# Side-chain changes in a minibinder against a MoaD/ThiS family protein

The starting design was a helical minibinder of 79 residues, modelled against a MoaD/ThiS family protein from Candidatus Lokiarchaeota. Every structure and outcome here is computational, decided by prediction rather than by an assay.

Target sequence: MKEMNSITIELRIFANLRDILGFKITKLDITKGSTIRDLLFYIRDNFSAGADFIQNVLDSTGEKMLPYVKILINGRILMGSNLLKTEINEENSVIAIFPPVGGG

Starting design: PSESYRRELEEFIRELRRILEQLGDDDPVAEDIRDIIDYLEDLKKNGPDVDPEDVREFRRFFIGQWRHLARKARERRSQ

Predicted starting complex, target first:
Amino acid sequence: MKEMNSITIELRIFANLRDILGFKITKLDITKGSTIRDLLFYIRDNFSAGADFIQNVLDSTGEKMLPYVKILINGRILMGSNLLKTEINEENSVIAIFPPVGGG
Amino acid sequence: PSESYRRELEEFIRELRRILEQLGDDDPVAEDIRDIIDYLEDLKKNGPDVDPEDVREFRRFFIGQWRHLARKARERRSQ
């Protein structure tokens, strides 16, 4: 019952974020319904380069994505002022994180 | 999912490969483009059901930026 709220997702990391984190692809177990913000903070807290990662993705308040950073869920680009509140609910979701192209 | 979704991915990949041809193998942008192509190939083969319009929006948002970077790389090399 406790583990029934856990889903596995695939995280794909691109460009200079790959150099920061040291991987291109990993699988993570997260709580079903976790938001994109929750996922980004999980990465910050659970990888050795997480502090560098988060500074390249969120502004200093942690409330907004930096300009030209894009996140896709299963190929769908997330847009709008509430993108960080988007929930991840599906087993085997693929989350792709793109920093600014050519800007890093 | 439709043939249109797969065609959109194939067209996006083809355009990225053309940009890649304009860059030197050592160019950092070339590595980024190769990684994106790998992602799109995987999405084409094994991806979940994706709305073709989402692929078109992704392409529209990114392709101009990559063409611009390739153009700048050519300009640096010419003089």

The binder's second helix laid Ile36 and Tyr39 on the target's strand residues Phe14 and Phe98, while its Glu31, Asp35 and Asp42 formed salt bridges with the target's Arg18, Lys24 and Arg12. From the third helix, Phe58, Phe61 and Phe62 covered the target's Lys70, Leu72 and Phe98, and Trp66 and Leu69 reached its Val101. All changes were made in the binder, each mutant building on the running best.

(1) The mutant with histidine in place of Tyr39 and glutamate in place of Asp54 was predicted to be a weaker binder than the starting design. Tyr39 had rested on the target's Arg12, Phe14, Ala96 and Phe98, and Asp54 on its Arg76. The mutant could not be placed reliably. A smaller, more polar ring may have covered that largely hydrophobic patch poorly, but the changes were not separated. Neither was kept.

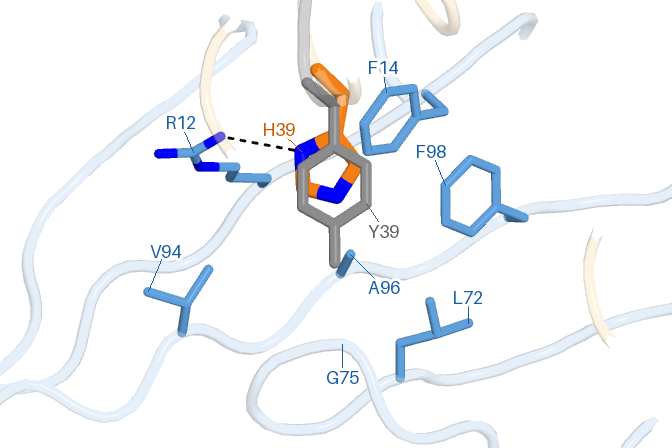
Histidine in place of Tyr39 near the target's Arg12, Phe14 and Phe98, with the old side chain gray, the new one orange and target residues blue. Only one of the repeated predictions is pictured each time, with dashes for its possible hydrogen bonds; the text goes by what most predictions agree on, which may be fewer bonds.

(2) For glutamate in place of Asp32 and lysine in place of Leu69, the model expected binding to hold about level. Glu32 kept the contact with the target's Ala15, whereas Lys69 only grazed Val101, against which leucine had packed. That packing therefore seemed dispensable. The starting design remained the running best.

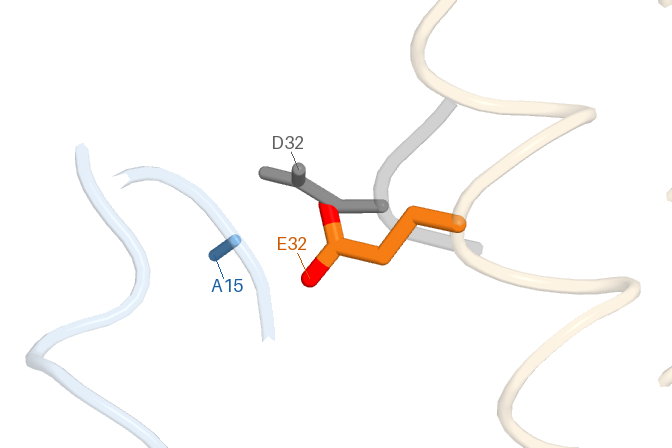
Glutamate in place of Asp32 beside the target's Ala15.

(3) The model suggested that tyrosine in place of Glu31, together with glutamine in place of Asp42, hindered recognition of the target. Glu31 had paired with the target's Arg18 and Lys24, and Asp42 with its Arg12. No dependable pose emerged, plausibly because neutral side chains could not replace those salt bridges. Both changes were dropped.

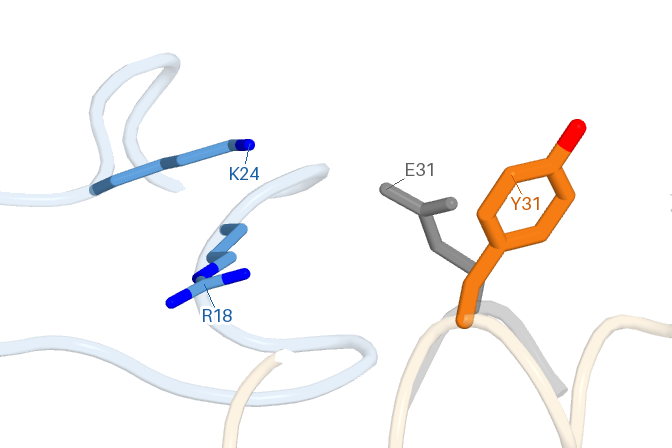
Tyrosine in place of Glu31 near the target's Arg18 and Lys24.

(4) With lysine in place of Asp49 and alanine in place of Leu69, predicted affinity turned out higher. Loop position 49 had no lasting target contact before or after, and the short Ala69 largely withdrew from the target's Val101. The contacts did not explain the gain. Both changes entered the running best.

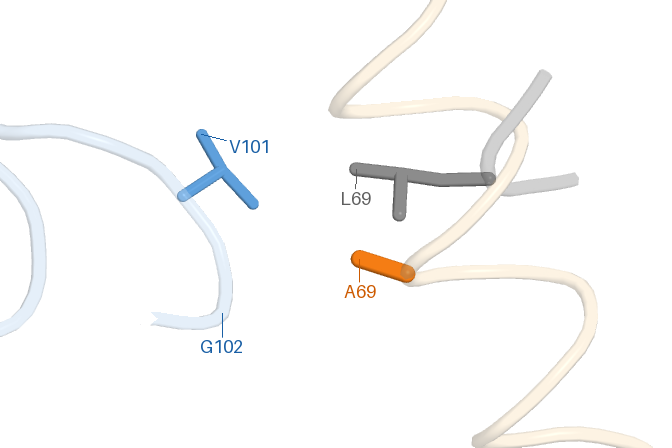
Alanine in place of Leu69 near the target's Val101 and Gly102.

(5) The mutant with leucine in place of Ile36 and asparagine in place of Pro48 was modelled as binding far less strongly than the running best. Ile36 had sat against the target's Phe14 and Phe98, and Pro48 against its Asn74. The mutant's position was uncertain. Either reshaped hydrophobic packing or a loop loosened by losing proline could have been responsible, and it was discarded.

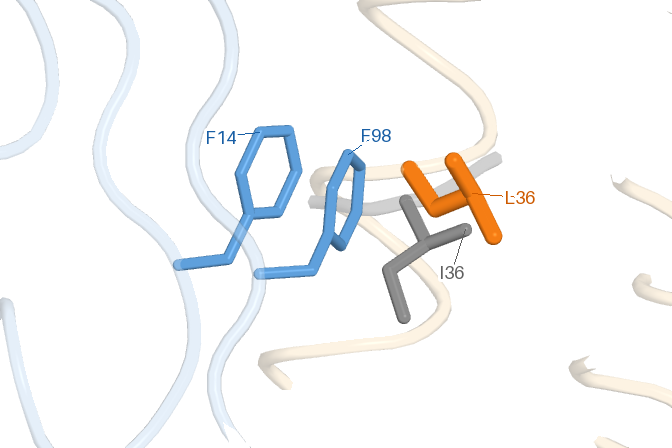
Leucine in place of Ile36 beside the target's Phe14 and Phe98.

(6) The mutant with isoleucine in place of Phe58, set against the running best, was a much weaker predicted binder. The ring had spanned the target's Leu72, Ile77 and Phe98, and the model found no convincing arrangement without it. In this design, isoleucine may have fitted that hydrophobic surface poorly. Phe58 stayed.

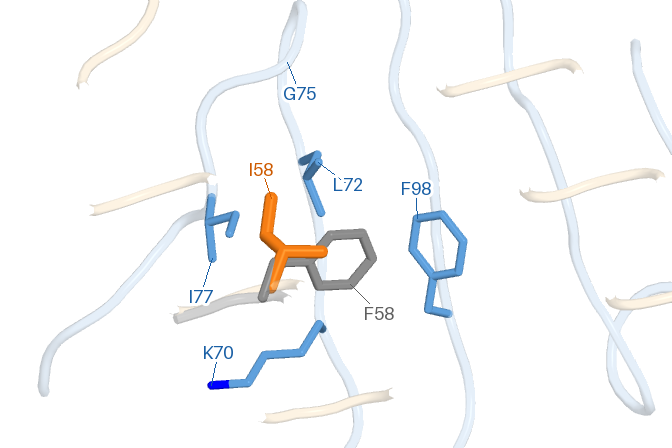
Isoleucine in place of Phe58, laid onto the earlier design's pose, near the target's Leu72, Ile77 and Phe98.

(7) For phenylalanine in place of Trp66, the model expected binding to fall sharply. Tryptophan had leaned on the target's Val101, and the mutant had no reliable pose. Phenylalanine is smaller and lacks a hydrogen-bonding group, either of which might have mattered, although the old contact hardly explained so large a loss. Trp66 was retained.

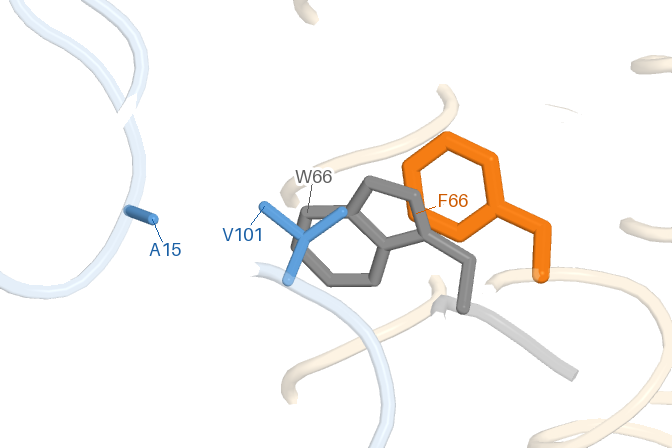
Phenylalanine in place of Trp66 near the target's Ala15 and Val101.

(8) The model suggested that leucine in place of Phe62 severely hindered recognition. Phe62 had lain against the target's Lys70 and Phe98, while the mutant could not be positioned with confidence. A branched, nonpolar side chain may have suited this partly charged site poorly. The change was rejected.

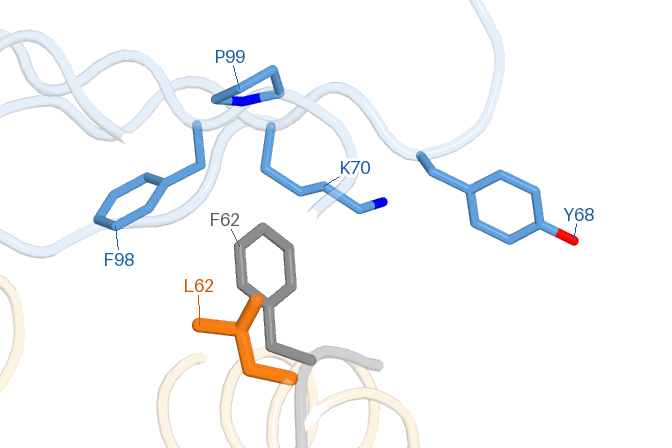
Leucine in place of Phe62 near the target's Lys70 and Phe98.

(9) With tyrosine in place of Glu31, now alone, computed affinity turned out far lower. Glu31 had contacted the target's Arg18 and formed a salt bridge with its Lys24; the mutant had no dependable pose. This change was thus sufficient for a loss, probably by putting a bulky neutral ring where an acid had met basic residues. Glu31 stayed.

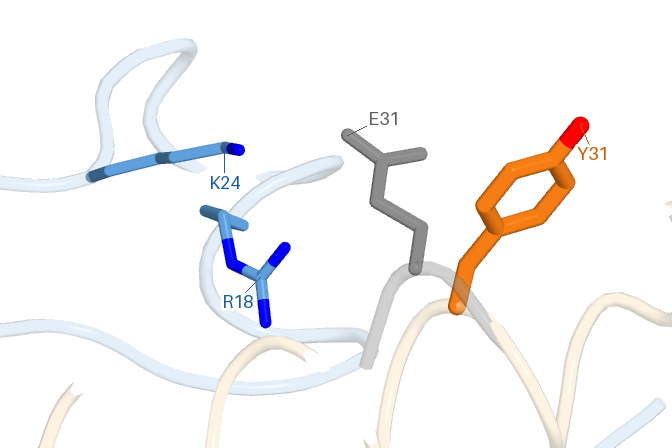
Tyrosine in place of Glu31 beside the target's Arg18 and Lys24.

(10) The mutant with leucine in place of Ile36 alone was predicted to bind far less strongly than the running best. No trustworthy pose replaced isoleucine's packing on the target's Phe14 and Phe98. The two side chains are isomers, which pointed to shape: leucine branches farther from the backbone and may have crowded the rings. It was not kept.

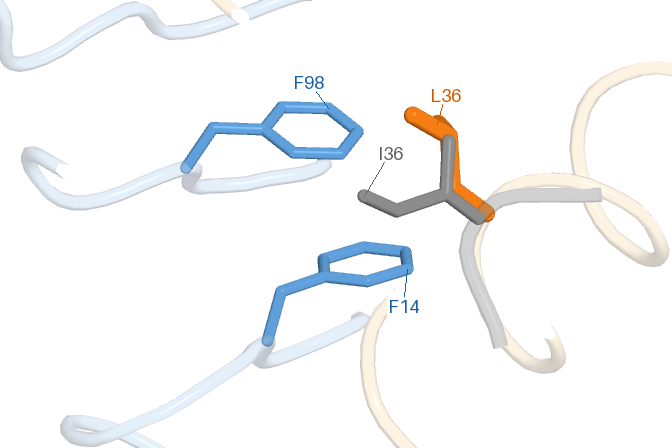
Leucine in place of Ile36, laid onto the earlier design's pose, beside the target's Phe14 and Phe98.

(11) The mutant with arginine in place of Pro28 and tyrosine in place of Pro48 was a stronger predicted binder than the running best. Pro28 had made no steady contact, but Arg28 formed a salt bridge with the target's Asp19 and a hydrogen bond to its Ala15 backbone, despite approaching the like-charged Arg18. Tyr48 kept the contact with the target's Asn74, reached Val94 and hydrogen-bonded to the Asn92 backbone. Either longer side chain could have helped by extending the interface, and both were carried forward.

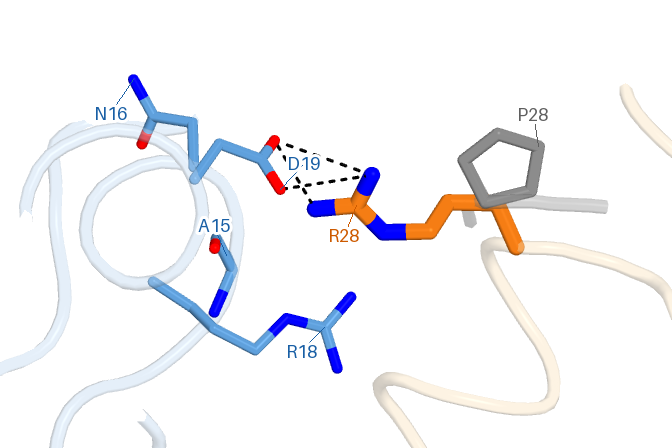
Arginine in place of Pro28 near the target's Ala15, Arg18 and Asp19.

(12) For valine in place of Phe58 and tyrosine in place of Trp66, the model expected binding to hold roughly steady. Val58 still met the target's Leu72 but exchanged Phe98 for Ile77. Tyr66 touched the target's Val101, which Trp66 had by then ceased to contact steadily. Given mutants 6 and 7, tolerance at these positions apparently depended on the exact replacement or on the surrounding design. Neither change was adopted.

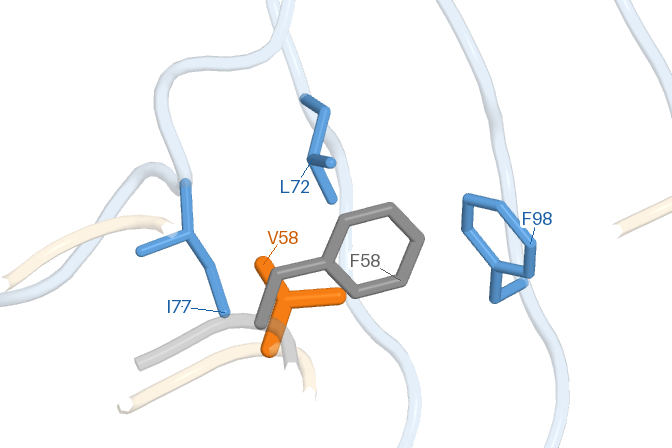
Valine in place of Phe58 near the target's Leu72, Ile77 and Phe98.

(13) The model suggested that valine in place of Ile36 enhanced recognition. Valine touched the target's Phe14 and Phe98 more lightly than isoleucine had, while the binder's Gln65 gained a hydrogen bond to the target's Val101 backbone. Taken with the leucine result, this implied a tight site where a compact side chain, branched near the backbone, let the binder settle. This mutant became the running best.

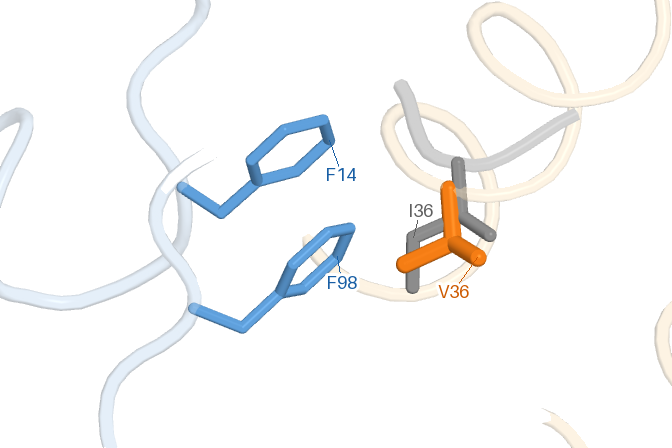
Valine in place of Ile36 beside the target's Phe14 and Phe98.

(14) With glutamine in place of Phe62, predicted affinity turned out higher. Gln62 gave up the ring's packing on the target's Lys70 and only brushed Phe98. The binder's Asp54 and Phe58 gained contact with the target's Ile77, while Tyr48 lost Val94. Unlike leucine, an unbranched polar side chain may have suited the neighborhood of Lys70 and let the third helix adjust. Gln62 was carried forward.

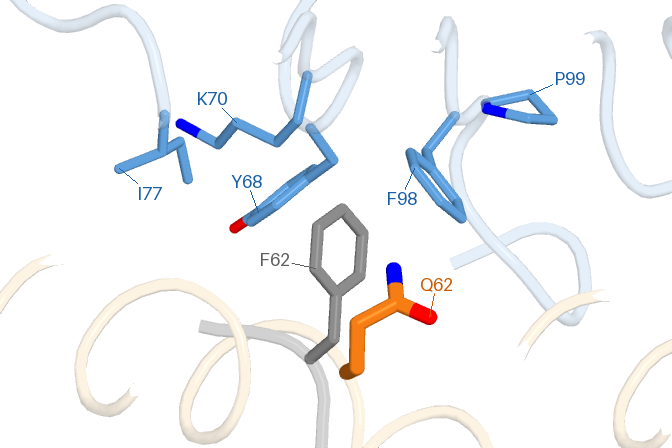
Glutamine in place of Phe62 near the target's Lys70, Ile77 and Phe98.

(15) The mutant with leucine in place of Arg74 was modelled as binding about as strongly as the running best. Neither side chain made steady contact with the target from this spot late in the third helix, which probably explained the indifference. Arg74 was retained.

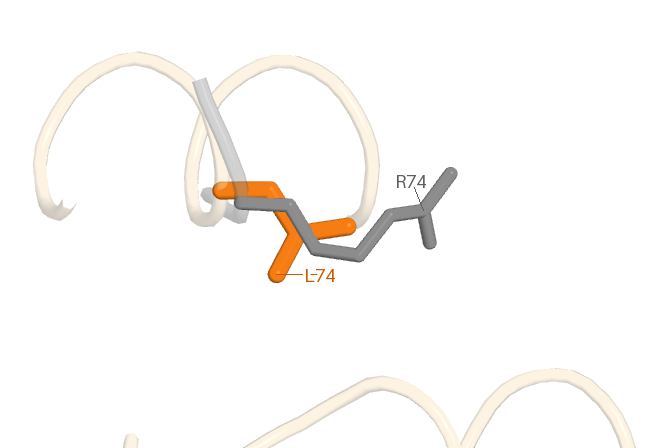
Leucine in place of Arg74, with no target residue close enough to be drawn.

(16) The mutant with isoleucine in place of Val50, set against the running best, was predicted to be a roughly equivalent binder. This loop residue kept its contact with the target's Gly75 but lost Arg76, while the binder's Glu57 picked up the target's Met79. The extra carbon appeared to rearrange contacts without net benefit, so Val50 stayed.

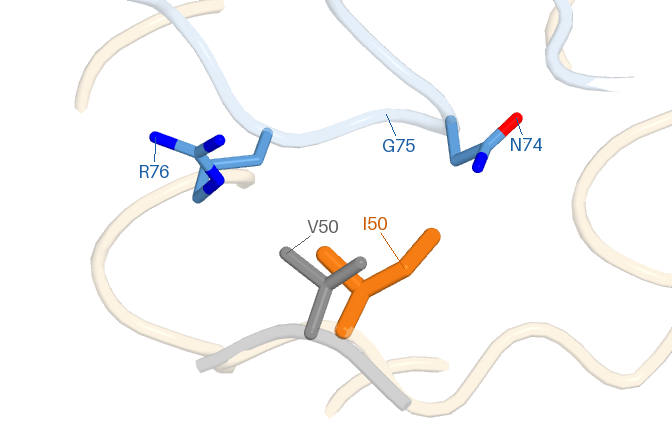
Isoleucine in place of Val50 near the target's Asn74, Gly75 and Arg76.

The best design overall was mutant 14, which carried Arg28, Val36, Tyr48, Lys49, Gln62 and Ala69. Its interface was modelled with confidence, and its predicted binding was far better than that of the starting design.

Final design: PSESYRRELEEFIRELRRILEQLGDDDRVAEDIRDVIDYLEDLKKNGYKVDPEDVREFRRFQIGQWRHAARKARERRSQ

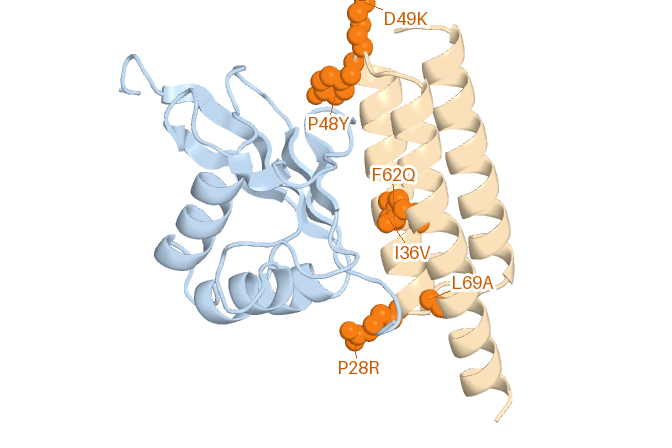
The whole final complex, with the target pale blue, the binder pale orange and side chains that differ from the start as orange spheres.

The predictions favored a binder that covered the target's hydrophobic strand face, around Phe14, Leu72 and Phe98, with aromatic Tyr39 and Phe58 and a compact valine at position 36. Around that center, they favored keeping acids at binder positions 31, 35 and 42, facing the target's Arg18, Lys24 and Arg12, although Glu31 made no steady contact in the final model and Asp35 was never varied. The edges were held by Arg28, paired with the target's Asp19; Tyr48, on its Asn74; and Gln65 and Trp66, on its Val101. Arg28 and Tyr48 were supported only as a pair, as were Lys49 and Ala69.

Polar glutamine was preferred at position 62, so more hydrophobic contact was not always an advantage. The changes to avoid were tyrosine at 31, leucine at 36 or 62 and, at least as single changes in the design where they were tried, isoleucine at 58 and phenylalanine at 66.